# Mutating a nanobody against an RsmG methyltransferase

The target was an RsmG family class I SAM-dependent methyltransferase from Mycoplasmopsis cynos, possibly a single domain of it: MEKYSKKYELQRLCNENNWDFSLFQKYFDLIEEKNKVMNLTGFSGERLWEEGIFESLIFMLKITENQENKIILDIGAGAGFPSIPYALTRPRNKLVIYEPIQKRVNFLNLVVMNLI

The starting nanobody, numbered sequentially rather than by an antibody scheme: QVQLQESGGGLVQAGGSLRLSCAASGRTFFIAAMGWFRQAPGKEREFVAAILWIGGITKYVDSVKGRFTISRDNSKNTVYLEMNSLKPEDTAVYYCGAYVILNIGRLDGQVPDYWGQGTQVTVSS

Here is the predicted structure of the unmutated complex.
């Protein structure tokens, strides 16, 4: 169990839930690309998969359990944690993001318009 | 992925009223705010009004304050602009805009991510 990477565990979850893992891969790649010039997150590589993406998704799945029609407000999303990993599963919840830093607004807009 | 359709434009006498509507369809999941812009002949498109989807905070350009009211109906993904005491200077094509990720506190300073096709408002003397 603990010997499997969180990337592969996420692939399994995607298969079990009919989520598109390629969207998570594209999001990871975009973070790694933009992080070279913007300091979006301190996570990279395996820690980005585990602590950025996977843990965000698990957290959001827990807090949204049985809350399918609620609106989620995310203030100060940064690189998109925790809300973007959840949004990639195409939930029924409406997700509203307010972000005070323009460069991060631009990054998040790029993610949403290309992957969501 | 988001389509915006304006309606309600037309010809009206100075002092009259019009109500514009803008319905959003498609992938409206991430819309954080909607607003209205206008473009008079020979001029650049200018901000008129906007409303946050959560909290309902509004912003208006000074020239329309007290005359125009922006509102929304969340169940219809629709925003409205109620225009009263219309002046010839309000003549323009009015465009609906939608914001996906919003810079909080700068509602009038951000360019919308999606635009409608526009609806003509003409105010005669």

The site centered on a target strand, Lys94 to Glu99, and a neighboring helix bearing Val105, Leu108, Asn109, Val112 and Met113. The nanobody's CDR1 and CDR3 formed backbone hydrogen bonds with the strand and packed against the helix, while CDR2 lay against target Ile71, Lys94, Val96 and Tyr98.

All structures and outcomes here were computed, and none was tested experimentally. Each mutant was built from and compared with the parent sequence, the best design up to that point. Mutated positions always belong to the nanobody.

## I54Y

Ile54 in CDR2 packed against target Ile71 and Val96, and its backbone hydrogen-bonded to Tyr98. The tyrosine mutant underperformed in silico and could not be placed reliably on the target. A rigid aromatic ring may have been too bulky for this spot.

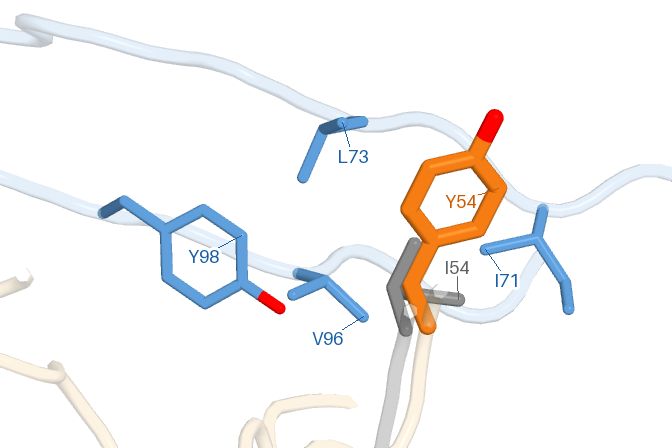
I54Y near target Ile71, Leu73, Val96 and Tyr98, with the old side chain gray, the new one orange and target residues blue. Only one of the repeated predictions is pictured each time, with dashes for its possible hydrogen bonds; the text goes by what most predictions agree on, which may be fewer bonds.

## F29T + F30G + A32S

In CDR1, Phe29 touched target Lys94 and paired with the Leu95 backbone, Phe30 contacted Leu95, Val112 and Ile116, and Ala32 met Tyr98. Predicted affinity fell, and the binding mode became uncertain. Removing so much nonpolar surface was the likely cause, though no single mutation could be blamed.

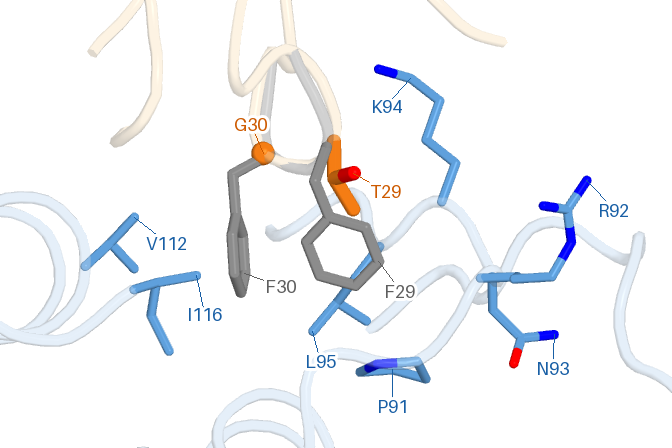
F29T and F30G, overlaid on the parent's pose, near target Lys94, Leu95, Val112 and Ile116.

## I54P + I101N

Ile54 rested on target Ile71 and Val96, while Ile101 in CDR3 sat among target Ile97, Val105, Leu108 and Asn109. The calculation disfavored the pair and gave no dependable complex. Proline lacks a backbone NH and asparagine is poorly suited to oily surroundings, so either could have been responsible.

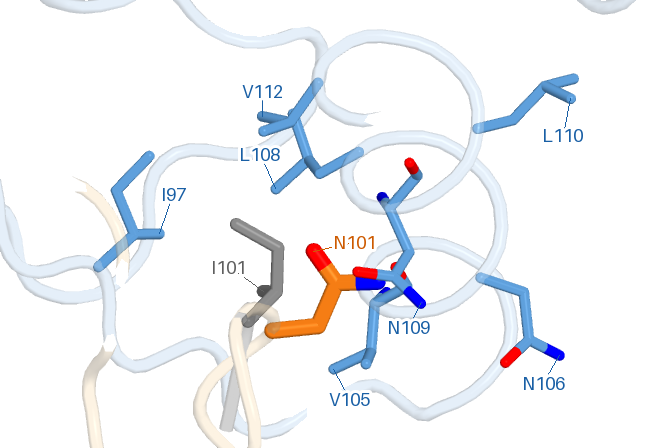
I101N, overlaid on the parent's pose, near target Ile97, Val105, Leu108 and Asn109.

## I101V + I104P

Ile101 occupied the pocket between the target's strand and helix, and Ile104 lay on target Tyr98 and Pro100. This mutant outperformed the parent sequence in silico and replaced it.

Val101 kept the pocket contacts and added a backbone hydrogen bond to target Asn109, while Pro104 touched only Tyr98. Nanobody Asn103 switched its hydrogen bond from target Gln102 to the target Pro100 backbone, and CDR1 lost some contact with Lys94. A closer fit or a stiffer loop could explain the gain.

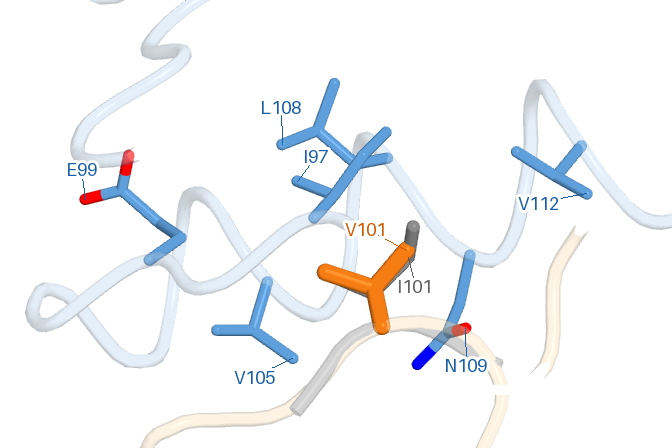
I101V beside target Ile97, Val105, Leu108 and Asn109.

## R27T + F30W + V101A

Arg27 hydrogen-bonded to the target Ile116 backbone, close to the like-charged Arg90. Phe30 now nestled among target Ile84, Ala87, Leu95, Ile97, Val112 and Ile116, and Val101 filled its pocket. Predicted affinity fell sharply, leaving no credible pose. Tryptophan may have overfilled one hollow while alanine underfilled the other, outweighing any relief of charge repulsion.

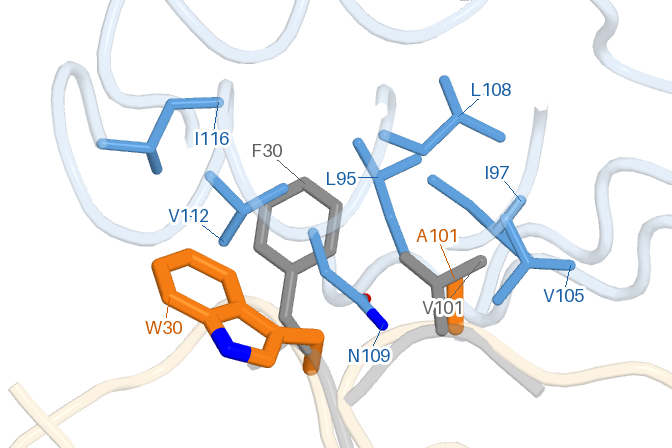
F30W and V101A with target Leu95, Ile97, Val105, Leu108, Val112 and Ile116.

## F29I + L102F

Phe29 paired with the target Leu95 backbone and touched Ile116. Leu102 paired with the backbone of target Ile97 and Glu99 and packed on Tyr98. Predicted affinity was essentially unchanged, so the parent sequence stayed.

Ile29 contacted target Pro91, Lys94 and Leu95, and Phe102 reproduced leucine's contacts. Both kept their backbone bonds, which may explain the tolerance.

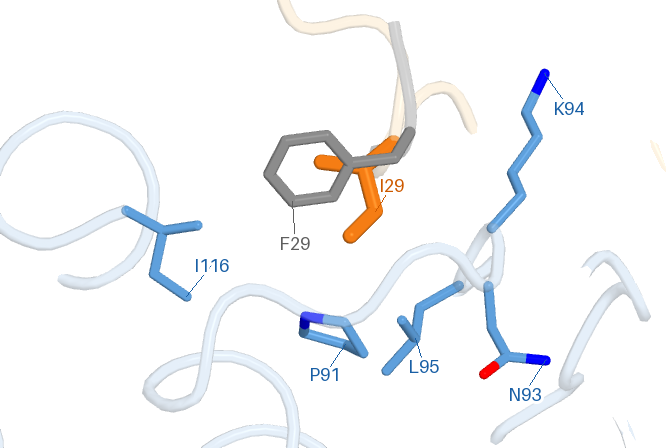
F29I near target Pro91, Lys94, Leu95 and Ile116.

## L102Y + N103F

Leu102 ran along the target strand, and Asn103 both packed against and hydrogen-bonded to target Pro100. The mutant was strongly disfavored by the calculation, which found no convincing arrangement. Since an aromatic ring had been tolerated at 102, tyrosine's hydroxyl or the loss of the small, polar Asn103 seemed likelier causes.

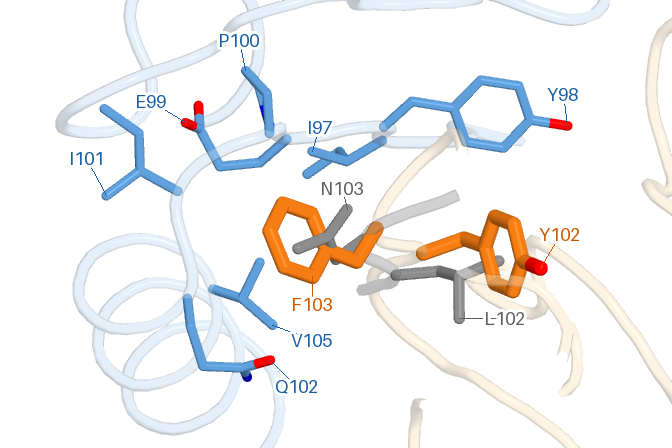
L102Y and N103F near target Tyr98, Glu99, Pro100 and Gln102.

## F30N + V101L + L102Y

Phe30 and Val101 covered the hydrophobic surface on either side of target Ile97, and Leu102 rested on Tyr98. The modelled interface deteriorated severely, and no pose could be trusted. Polar asparagine was a plausible culprit, although leucine's different branching and the tyrosine may also have hurt.

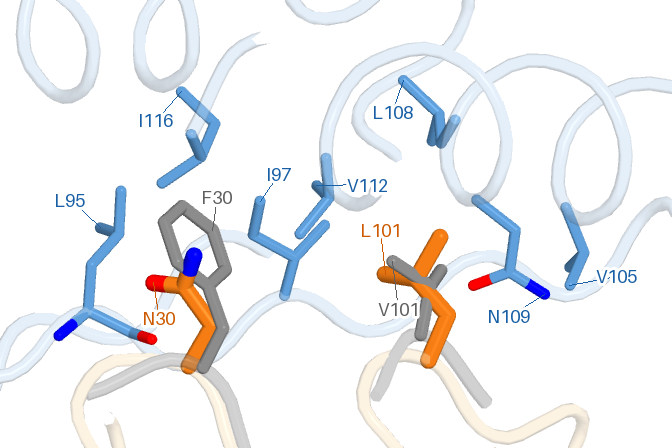
F30N and V101L with target Leu95, Ile97, Val105, Leu108, Val112 and Ile116.

## D113G

Asp113 in CDR3 by now only grazed target Asn109. The calculation was indifferent to glycine, and the mutation was not kept. Gly113 brushed target Met113, and nanobody Arg106 lost a hydrogen bond to target Gln102. The aspartate apparently contributed little.

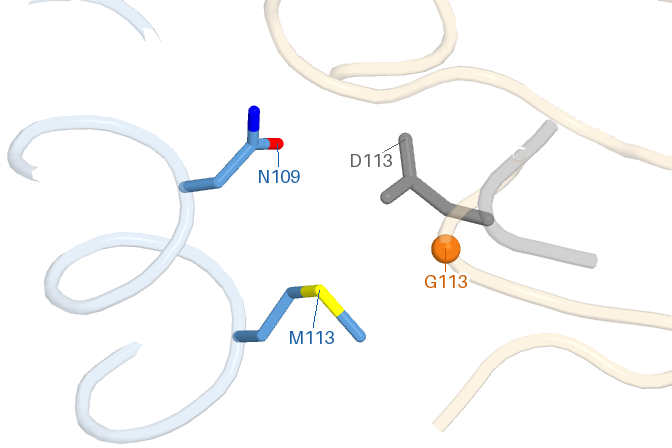
D113G beside target Asn109 and Met113.

## F29M

Phe29 lay against target Ile116 and bonded to the Leu95 backbone. With methionine, predicted affinity held level, and the parent sequence remained. Met29 kept only the backbone pairing, suggesting that the ring added little in this setting.

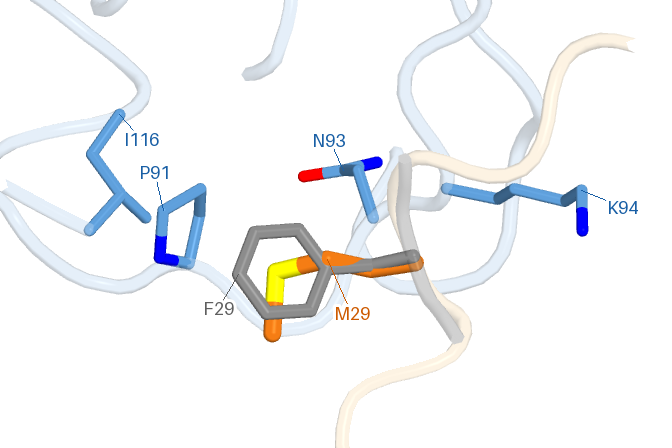
F29M near target Pro91, Asn93, Lys94 and Ile116.

## F29M + L102V + D113G

Phe29 and Leu102 both paired with the target strand, while Asp113 sat at the fringe near target Asn109. Together the mutations raised predicted affinity, and all three were carried forward.

The strand pairing persisted and nanobody Val100 gained contact with target Met113, although the hydrogen bonds from Ala32 to target Tyr98 and from Arg106 to target Gln102 were lost. F29M and D113G had each been neutral, which pointed to L102V or to the combination. Valine's preference for extended backbones may have helped, but it was never tested alone.

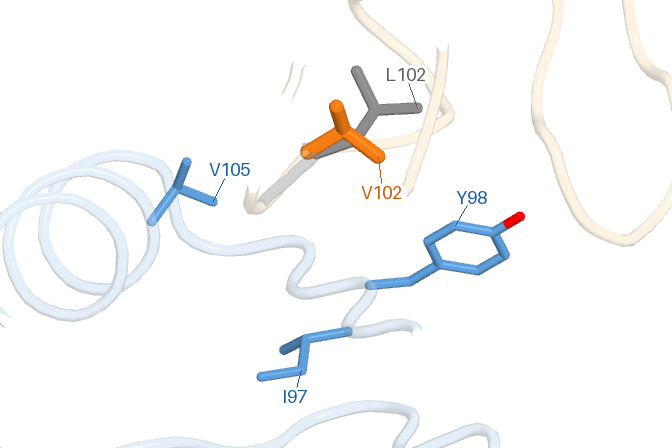
L102V beside target Ile97, Tyr98 and Val105.

## V101M + V102F

Val101 sat among target Ile97, Val105, Leu108 and Asn109, with Val102 on Tyr98. The mutant underperformed badly in silico.

Met101 reached target Val112 but left Val105, and nanobody Val100 and Tyr114 both lost target Met113. Phe102 kept valine's contacts and had been tolerated earlier, so the longer methionine may have pushed the loop off the helix.

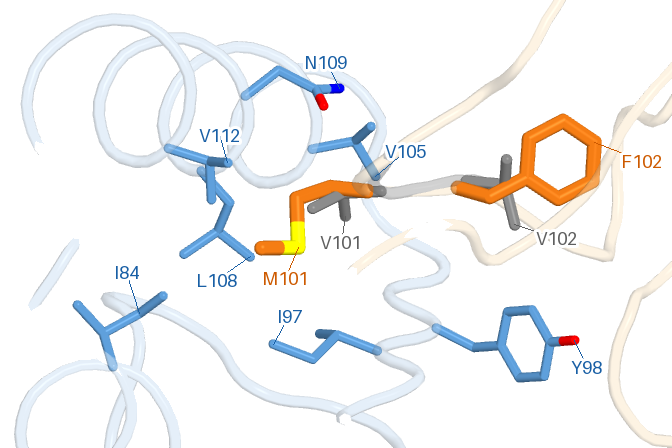
V101M and V102F with target Ile97, Tyr98, Val105, Leu108, Asn109 and Val112.

## I54M + V102M + P104L

Ile54 touched target Val96 and hydrogen-bonded to Tyr98, against which Val102 and Pro104 packed. Predicted affinity dropped.

Met54 added contacts with target Leu73 and Tyr98, and the other two replacements kept their partners. The contacts did not explain the decline, though greater flexibility may have carried a cost.

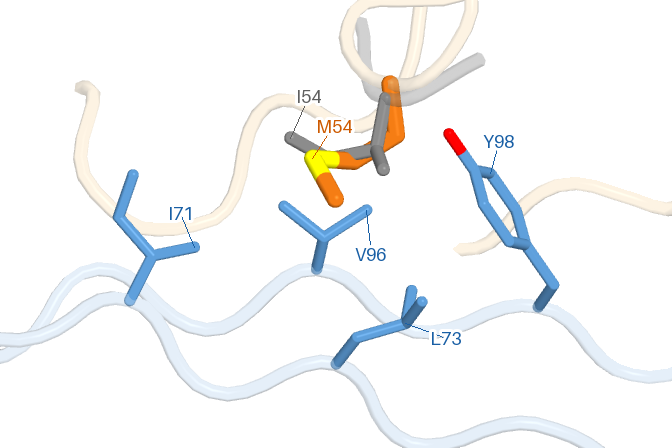
I54M near target Ile71, Leu73, Val96 and Tyr98.

## V100I + R106E

Val100 packed on target Val112 and Met113, whereas Arg106 had no lasting partner on the target. The mutant performed on a par with the parent sequence and was set aside. Ile100 retained only Val112, and Glu106 skimmed target Gln102, so neither added bulk nor reversed charge seemed useful.

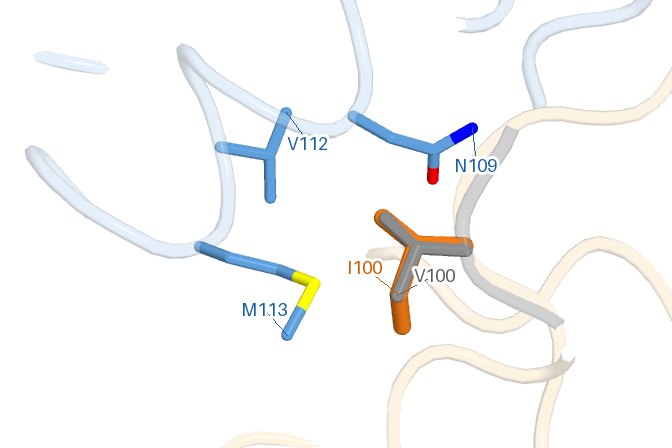
V100I beside target Asn109, Val112 and Met113.

## V100P

Val100 faced target Val112 and Met113 on the helix. With proline, the modelled interface improved greatly, and this mutant became the parent sequence.

Pro100 touched the same residues, and the new contacts appeared in CDR1: Thr28 gained a hydrogen bond to target Lys94, and Met29 packed against target Ala87 and Arg90. Proline's ring may have fixed CDR3 in a shape that seated both loops better.

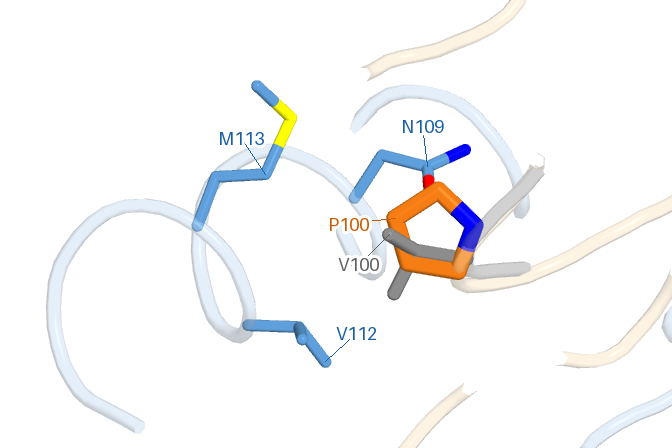
V100P beside target Asn109, Val112 and Met113.

## M29F

Met29 now contacted target Ala87, Arg90, Pro91, Leu95 and Ile116. Restoring phenylalanine was disfavored by the calculation.

Phe29 kept the backbone pairing but packed only on target Lys94, which exchanged its hydrogen bond with nanobody Thr28 for one with Asn77. The two side chains had earlier been interchangeable, so methionine's advantage probably depended on the later mutations.

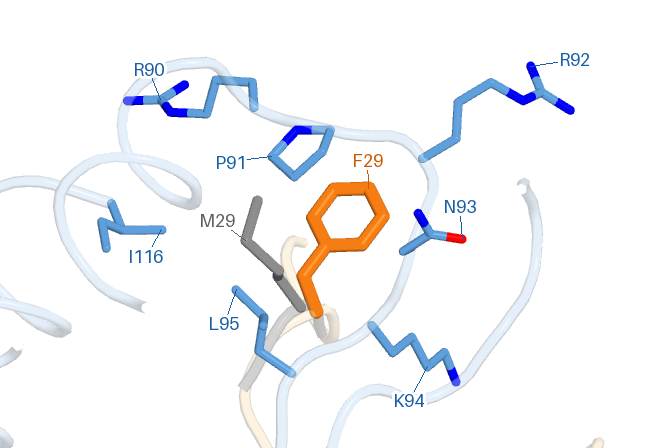
M29F near target Arg90, Pro91, Lys94, Leu95 and Ile116.

## V101K

Val101 was enclosed by target Ile97, Val105, Leu108 and Asn109. Lysine lowered predicted affinity steeply, and the complex could no longer be modelled with confidence. A long, charged side chain probably could not be buried in this mostly nonpolar pocket.

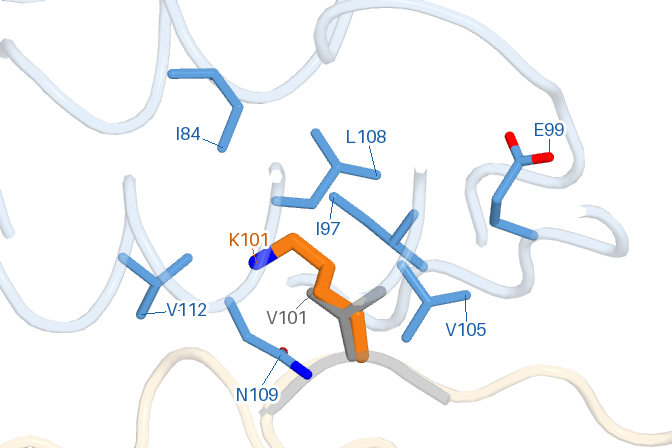
V101K near target Ile97, Val105, Leu108 and Asn109.

## The resulting design and what the target wants

The best design, F29M + V100P + I101V + L102V + I104P + D113G, far outperformed the start in silico and had a confidently modelled interface.

Its sequence: QVQLQESGGGLVQAGGSLRLSCAASGRTMFIAAMGWFRQAPGKEREFVAAILWIGGITKYVDSVKGRFTISRDNSKNTVYLEMNSLKPEDTAVYYCGAYPVVNPGRLDGQVPGYWGQGTQVTVSS

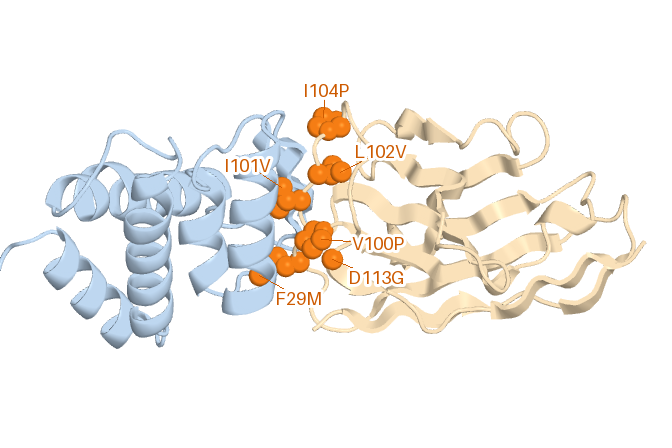
The whole final complex, with the target pale blue, the nanobody pale orange and the side chains that differ from the start as orange spheres.

The predictions favored a nanobody that paired with the target strand through the backbones of residues 29 and 102 and filled the adjacent hydrophobic surface with well-fitted side chains. Position 101 suited a compact, beta-branched residue, with valine in the best design. Phe30 covered the patch around target Leu95, Val112 and Ile116, and every mutant replacing it fared worse, though always alongside other changes.

Proline at 100, against target Val112 and Met113, gave the clearest single predicted gain, and in that setting flexible methionine was preferred to phenylalanine at 29. Around target Tyr98, the favored set was Ile54, Val102 and Pro104, with Asn103 bonding to the nearby target Pro100. Nanobody positions 106 and 113 appeared to matter little.

The calculations argued against lysine at 101 and tyrosine at 54. Less directly, they discouraged other changes of size or polarity at 30 and 101, tyrosine at 102 and a bulky ring at 103. Extra contacts alone did not ensure a higher predicted affinity.